# Fitting a nanobody to the archaeal toxin ParE

This site asks a binder to handle charged and greasy surfaces side by side. The target is ParE, the toxin of an archaeal parDE type II toxin-antitoxin system. Its strands present nonpolar side chains, while the neighbouring loop and helices mix in lysines and acidic residues. Covering nonpolar surface usually pays, but taking water away from a charge is costly unless a suitable partner replaces it.

The structures and binding effects described here are a prediction model's presumably reasonable guesses, and none has been measured.

Target sequence: MPDERIRKVVFLDKKVEAAYLKLADATSEEQRLHSQLEEAFKELKKSNERGIKIPSKLWPKEYARLGIDNLWKYDMDNGWRLIYTLSGDKIEVMVIILEWFGHKEYAKRFGYKVG

Starting nanobody: EVQLVESGGGLVQTGDSLRLSCAASGSVDDSYVVAWFRQAPGKQRELVARVLSFGAIQYADFAKVRFTISRDTAKQTVYLQMSSLRPEDTAVYYCAVFYGFEGYWGQGTQVTVSS

Computed backbone of the complex, before any changes:
Amino acid sequence: MPDERIRKVVFLDKKVEAAYLKLADATSEEQRLHSQLEEAFKELKKSNERGIKIPSKLWPKEYARLGIDNLWKYDMDNGWRLIYTLSGDKIEVMVIILEWFGHKEYAKRFGYKVG
Amino acid sequence: EVQLVESGGGLVQTGDSLRLSCAASGSVDDSYVVAWFRQAPGKQRELVARVLSFGAIQYADFAKVRFTISRDTAKQTVYLQMSSLRPEDTAVYYCAVFYGFEGYWGQGTQVTVSS
Repeated sequence: MPDERIRKVVFLDKKVEAAYLKLADATSEEQRLHSQLEEAFKELKKSNERGIKIPSKLWPKEYARLGIDNLWKYDMDNGWRLIYTLSGDKIEVMVIILEWFGHKEYAKRFGYKVG
Repeated sequence: EVQLVESGGGLVQTGDSLRLSCAASGSVDDSYVVAWFRQAPGKQRELVARVLSFGAIQYADFAKVRFTISRDTAKQTVYLQMSSLRPEDTAVYYCAVFYGFEGYWGQGTQVTVSS
């Protein structure tokens, strides 16, 4: 399905944005994560089909408290996962970046392994 | 610690407009996400609108045309302008601010829209 809507990527807040930007000037491992996130943002601007929708019964309580009504993950290298939500209408879609996790932190936040 | 006090609710007729205000105590700068939620009797609390990073705004589908969120940082106040009100907009409206996943909530203000 071609999605002709204008897509843009935004961060939930300045805290998430600062965490992203800080990666660029940190260790080699963190700079690699920054590059992976940058590529993920480019891919998510192309289509909703690049990530995987998370069923609502699997959501950690933290996301429900924010009034999130859809939750998506995008798998990256080395077990990293980007978590985001979509908001939009017939004309445009906002990809709202919430957070990202390595495998250990993801399992902790979601309380189990998620494929 | 942040304390929030909503005001401006009341009983109005279908088609009316109403402006809700939320006064924040403490220093609520632009690093906080500001939002309005609502909860109708017997329903879960739902997002109405929130201000994201760099001024991007997320509206719930029911709010996109009829409601406007804004903030006046100098006055430490968040507003919700509601127009073309309908009986299904009847709810307690809550102001919320978030620093990351840490949320602060007001006590709510009742909005009742009669036929």

Numbering runs sequentially along each chain, without an antibody numbering scheme. Initially, the binder's CDR1 loop meets target L12, D13 and K14, while CDR2 reaches across target F11, E17, S87, M94 and I96. CDR3 contacts target K15 and the surface around L66. Each trial modifies the best design so far, called the current lead.

## Trial 1: Q58M

Q58M, in CDR2, makes predicted binding much weaker. The original glutamine rests against target S87, and methionine offers similar reach without the polar amide. The variant cannot be placed reliably on the target, so there are no new contacts to explain the loss.

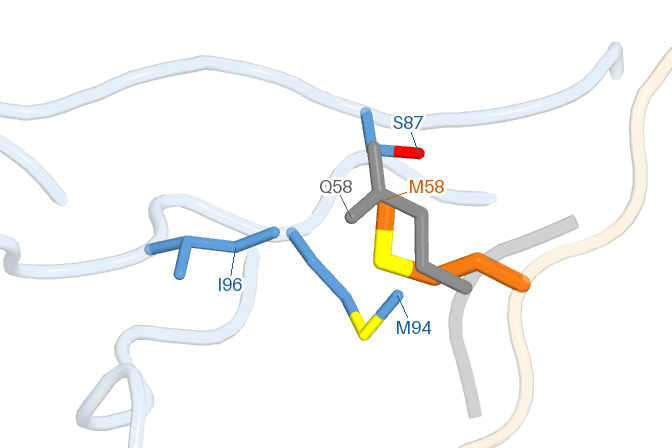
Q58M near target S87, M94 and I96, with the old side chain gray, the new one orange and target residues blue. In every panel, a dashed line is a polar contact in that particular model; some don't hold up in repeat predictions, and the text doesn't count them.

## Trial 2: Q58Y

With Q58Y, the nanobody is expected to be a much weaker binder. A rigid ring replaces the flexible glutamine beside target S87, and again no dependable binding geometry emerges. Both replacements remove the amide, but whether that is the cause remains unclear.

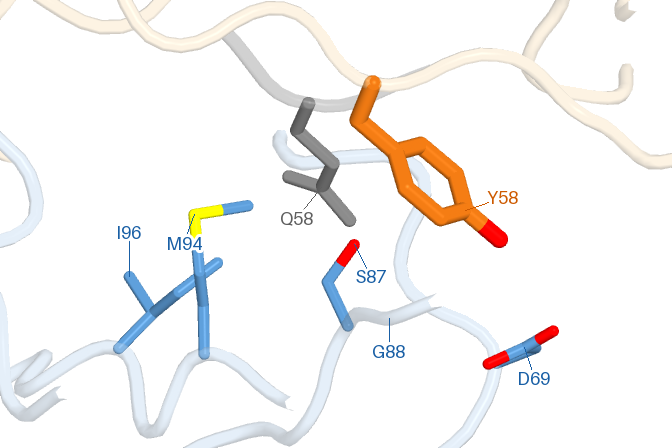
Q58Y with target D69, S87, G88, M94 and I96.

## Trial 3: S31R and L52M

Combining S31R in CDR1 with L52M in CDR2 leaves predicted binding about the same. Arginine, like serine, only grazes target D13 and K14. Methionine keeps leucine's contacts with target M94 and I96 and adds L12. A flexible nonpolar chain seems acceptable here, although the two changes could mask each other. Neither is kept.

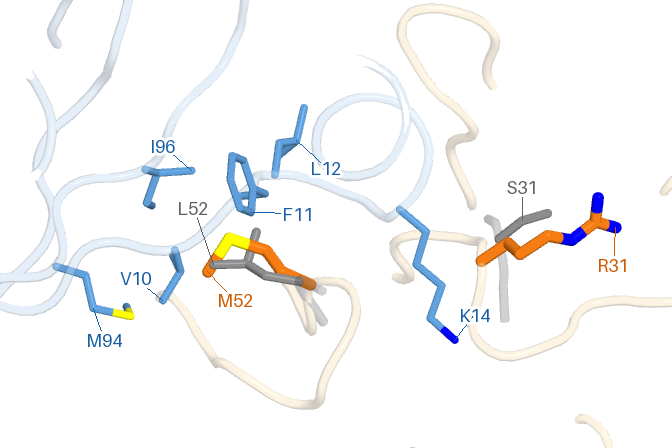
L52M and S31R with target V10, F11, L12, K14, M94 and I96.

## Trial 4: I57L

Predicted binding is essentially unchanged by I57L. Either side chain at this CDR2 position merely brushes target M94, so moving the branch point probably matters little. Binder F101 gains a backbone hydrogen bond to target R65, but the starting design remains the current lead.

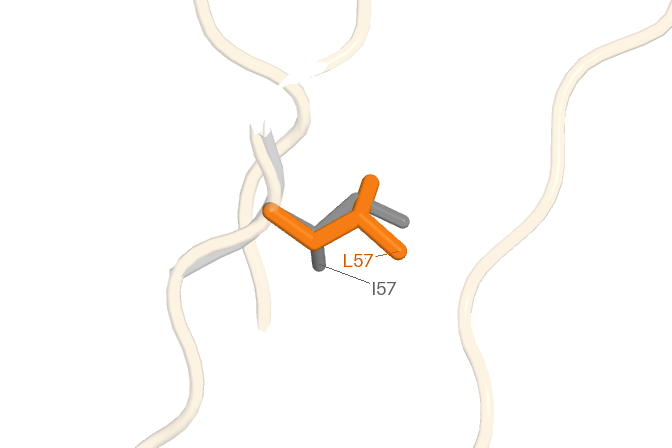
I57L, with no target residue close enough to be drawn.

## Trial 5: L52R and I57A

The CDR2 pair L52R and I57A gives much weaker predicted binding. The variant has no trustworthy placement on the target. Arginine would put a charge where leucine meets nonpolar target M94 and I96, a plausible penalty. However, shortening binder I57 could also disturb the loop, and this trial cannot separate the two effects.

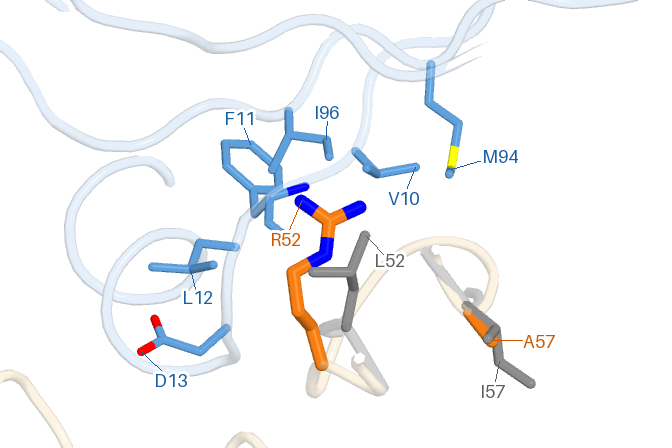
L52R and I57A laid onto the earlier design's pose, with target V10, F11, L12, D13, M94 and I96.

## Trial 6: V33N and Q58M

Together, V33N and Q58M are expected to make a stronger binder. In CDR1, valine lies against target L12 and D13. Asparagine keeps the L12 contact and hydrogen-bonds to D13, giving that acidic residue a polar partner. Binder M58 touches target S87 and extends to the nonpolar I96. Elsewhere, binder L47 reaches target G67 and binder F98 reaches target R65, while binder L52 loses target M94.

Since Q58M alone gives much weaker predicted binding, V33N makes the difference between those two variants, perhaps by anchoring CDR1. V33N is not tested alone, so methionine's contribution to the pair is unknown. Both changes enter the current lead.

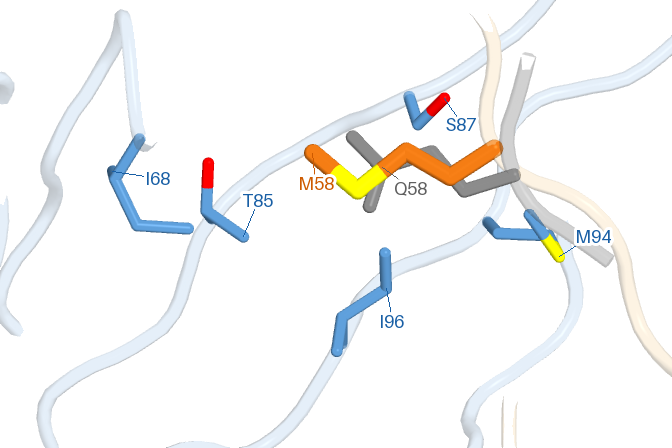
Q58M with target I68, T85, S87, M94 and I96.

## Trial 7: I57L

On this new background, I57L makes no appreciable difference to predicted binding. Leucine skims target M94 just as isoleucine does, and the loss of binder F98's contact with target R65 has no evident cost. The current lead keeps I57.

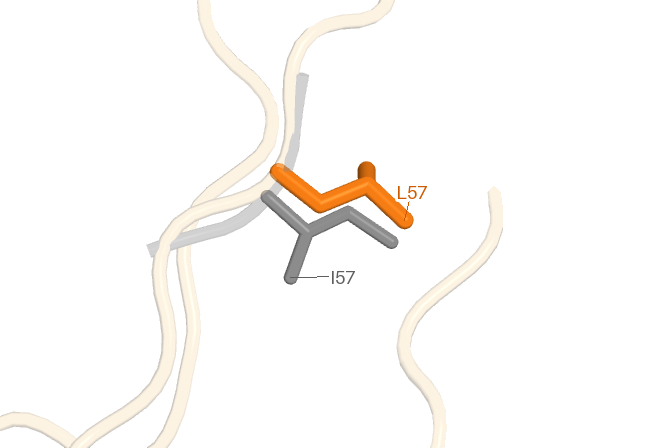
I57L, shown without target residues because none is near enough.

## Trial 8: F54R

Predicted binding is stronger with F54R. The CDR2 phenylalanine lies against target K14 and E17, both charged, whereas arginine forms a salt bridge with E17. Matching that negative charge is the likely benefit.

The neighbours adjust too. Binder N33 sits against target D13, binder L52 regains target M94, and binder S53 gains a backbone hydrogen bond with target F11 while losing its bond to the target K14 backbone. R54 joins the current lead.

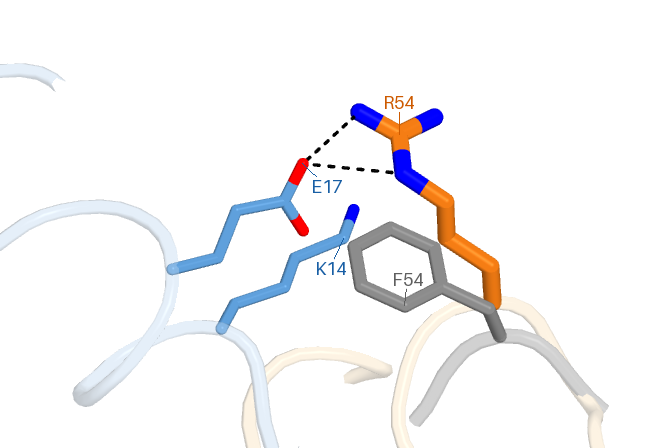
F54R with target K14 and E17.

## Trial 9: S53L

S53L yields a design expected to be a stronger binder. Serine in CDR2 contacts target F11 and D13, hydrogen-bonds to E17, and pairs its backbone with F11 and L12. Leucine keeps only the L12 bond among those hydrogen bonds, but spreads across target F11, D13, K14 and E17. Binder S31 gains a backbone hydrogen bond with target K14, while binder D30 loses its salt bridge to that lysine.

Charged side chains have nonpolar stems, and covering these along with target F11 plausibly outweighs the lost polar interactions. L53 is carried forward.

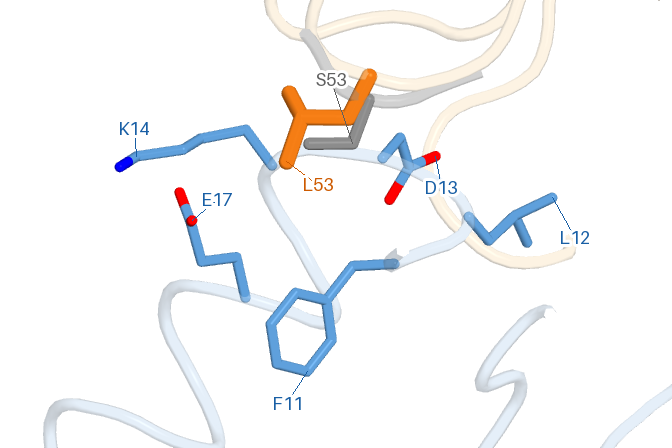
S53L with target F11, L12, D13, K14 and E17.

## Trial 10: F101I

F101I, in CDR3, leaves predicted binding roughly level. Isoleucine meets the same target residues as phenylalanine, namely E62, Y63, L66 and E99, though the backbone hydrogen bond to R65 disappears. Binder D30 also recovers its salt bridge with target K14. This patch appears to accept nonpolar bulk without requiring a ring. The current lead retains F101.

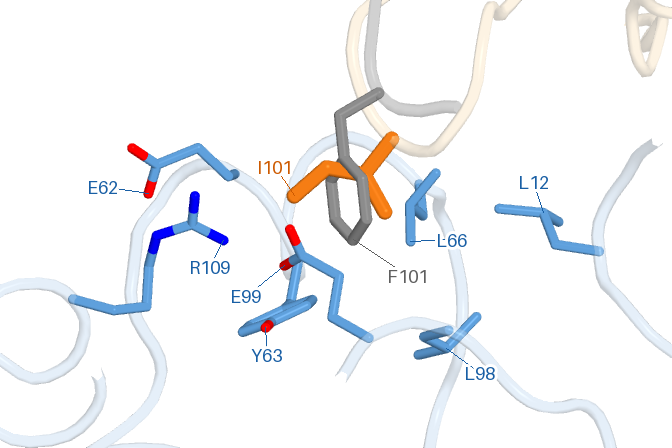
F101I with target L12, E62, Y63, L66, L98, E99 and R109.

## Trial 11: Y99I

After Y99I, predicted binding is much weaker. The CDR3 tyrosine lies against target K15, but isoleucine loses that contact and only grazes D13. Binder N33 also lets go of target L12 and D13, and binder S31 loses its backbone bond with target K14. Restoring the salt bridge from binder D30 does not compensate. The ring may both cover the lysine's stem and help hold CDR1 in position.

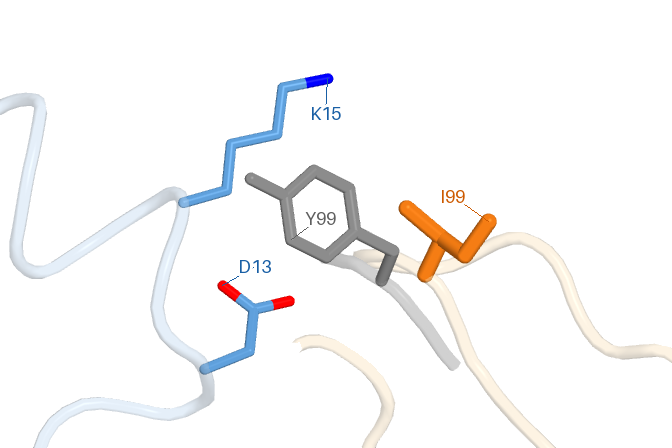
Y99I with target D13 and K15.

## Trial 12: S31V and I57V

The design carrying S31V and I57V is expected to be a weaker binder. Serine contacts target K14 and shares a backbone hydrogen bond with it, whereas valine only skirts D13, K14 and K15. Binder D30 takes over the K14 bond, and binder L53 loses its backbone bond with target L12. Binder position 57 stays marginal to target M94. A shift in CDR1 is a plausible cause, but neither change is isolated.

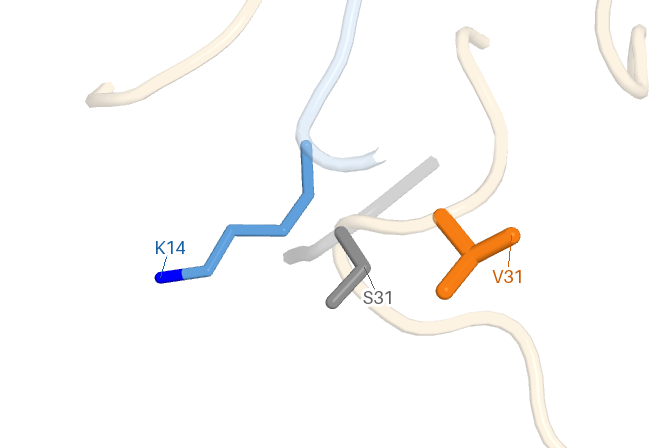
S31V with target K14.

## Trial 13: I57R

Predicted binding holds steady with I57R. Arginine makes the same glancing contact with target M94 as isoleucine. Tolerance of such different chemistry suggests that this side chain faces mostly solvent. The change is not adopted.

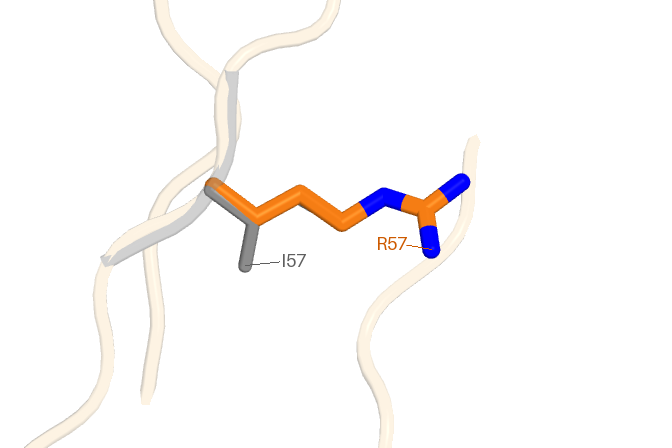
I57R, with no target residue within drawing range.

## Trial 14: Y32I and A56L

Y32I in CDR1 and A56L in CDR2 together make predicted binding much weaker. Binder position 32 loses its faint contact with target D13, while leucine settles against target V10 and M94, which alanine only approaches. Binder N33 trades its L12 contact and D13 hydrogen bond for a bond to the target L12 backbone, and binder S31 loses its bond with target K14. Either change might displace the loops, and the added nonpolar contact is evidently not enough to offset the losses.

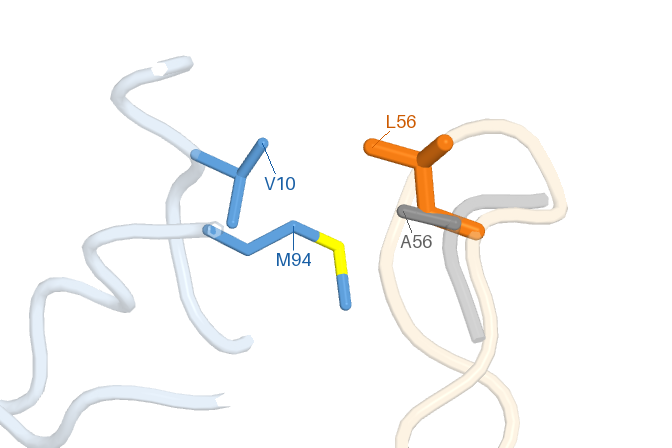
A56L with target V10 and M94.

## Trial 15: G100L

G100L is expected to produce a much weaker binder. Leucine preserves this CDR3 glycine's backbone hydrogen bond to target D13 and adds contact with K15, so the contacts do not explain the result. Possibly the loop needs a backbone shape that glycine adopts easily, or has too little room for a bulky side chain.

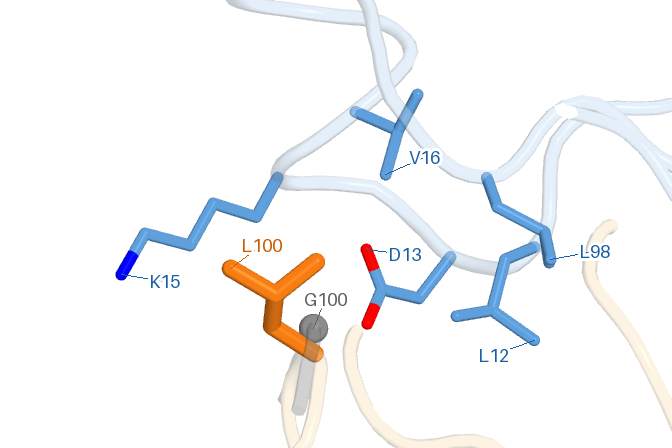
G100L with target L12, D13, K15, V16 and L98.

## Trial 16: Y99W

With Y99W, predicted binding stays about where it is. Tryptophan preserves tyrosine's contact with target K15 and extends to K14, while binder N33 gains contact with target D13. A broad aromatic face seems to suit the lysine, with no clear reward for a larger one. Y99 stays in the current lead.

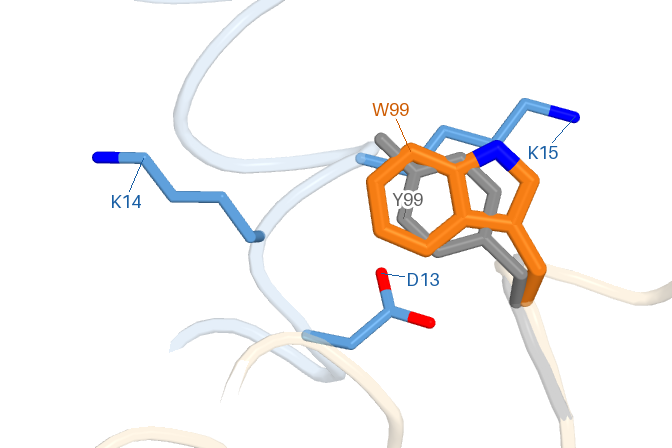
Y99W with target D13, K14 and K15.

## Trial 17: L52F

L52F results in weaker predicted binding. Leucine fits against target L12, M94 and I96. Phenylalanine keeps L12 and I96 but exchanges M94 for V10, and binder M58 loses its contact with target I96. Given the earlier tolerance of methionine, this patch may prefer an adaptable aliphatic chain to a rigid ring.

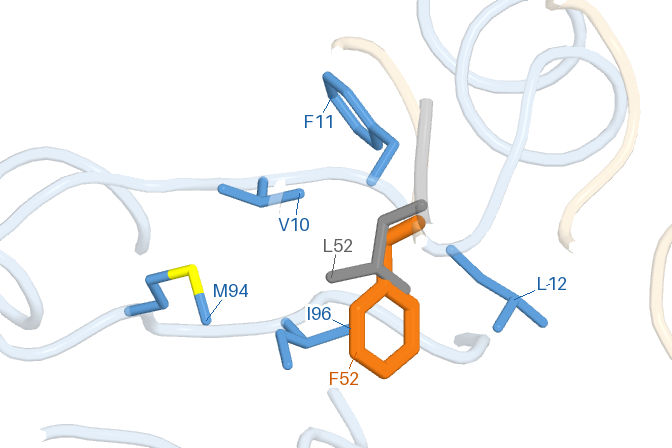
L52F with target V10, F11, L12, M94 and I96.

## Trial 18: Y59E and Y99L

Predicted binding is weaker when Y59E accompanies Y99L. In CDR2, glutamate is as peripheral to target S87 as tyrosine. In CDR3, leucine still touches target K15. However, binder S31 loses its backbone bond with target K14, and binder L53 loses both its contact with target F11 and its bond with L12. The result fits an aromatic preference at binder position 99, though the added charge could also contribute.

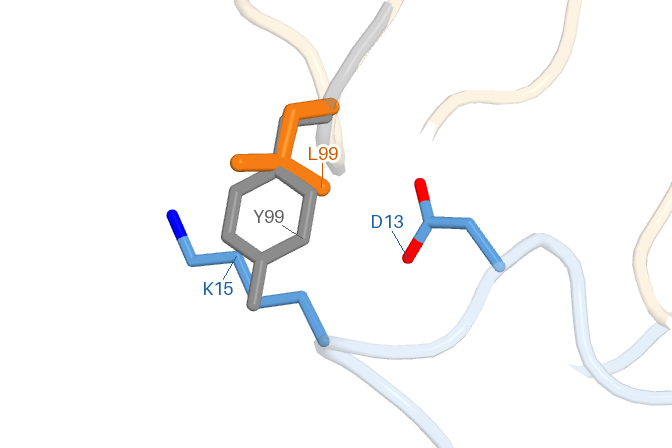
Y99L with target D13 and K15.

## The resulting design

The best design overall comes from trial 9 and carries V33N, S53L, F54R and Q58M. It is expected to be a much stronger binder than the starting nanobody, and its interface is modelled with confidence.

Final sequence: EVQLVESGGGLVQTGDSLRLSCAASGSVDDSYNVAWFRQAPGKQRELVARVLLRGAIMYADFAKVRFTISRDTAKQTVYLQMSSLRPEDTAVYYCAVFYGFEGYWGQGTQVTVSS

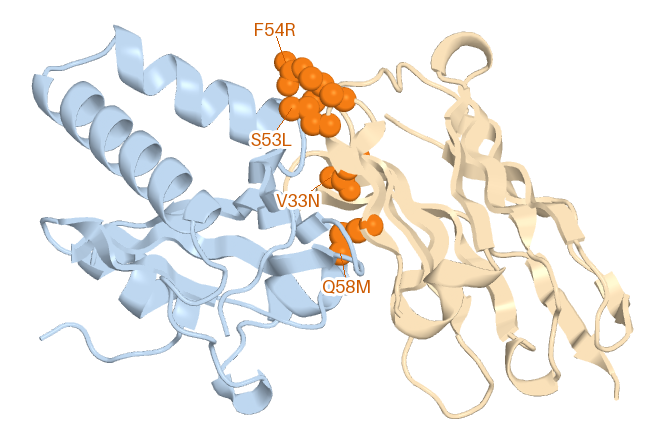
The whole final complex, with the target pale blue, the binder pale orange and side chains that differ from the start as orange spheres.

## What this target wants from a binder

The predictions favor close matching along the target segment from F11 to E17. That means a hydrogen-bonding asparagine at binder position 33 for D13, leucine at 53 across F11 and the nearby stems, and arginine at 54 for E17. They also favor an aromatic ring at binder position 99 against target K15, followed by glycine at 100.

On the target's strands, the predictions favor leucine, or possibly methionine, at binder position 52 against L12, M94 and I96. Methionine at binder position 58 is supported only alongside N33. Binder F37, R50, F98 and F101 surround target L66, although only position 101 is varied, and it accepts isoleucine. Binder position 57 tolerates leucine or arginine without benefit.

The changes to avoid are a ring, and probably a charge, at binder position 52, loss of the ring at 99, and bulk at 100. Added contacts alone do not ensure stronger predicted binding, and several weaker variants lose the hydrogen bonds that hold the binder against target L12, D13 and K14.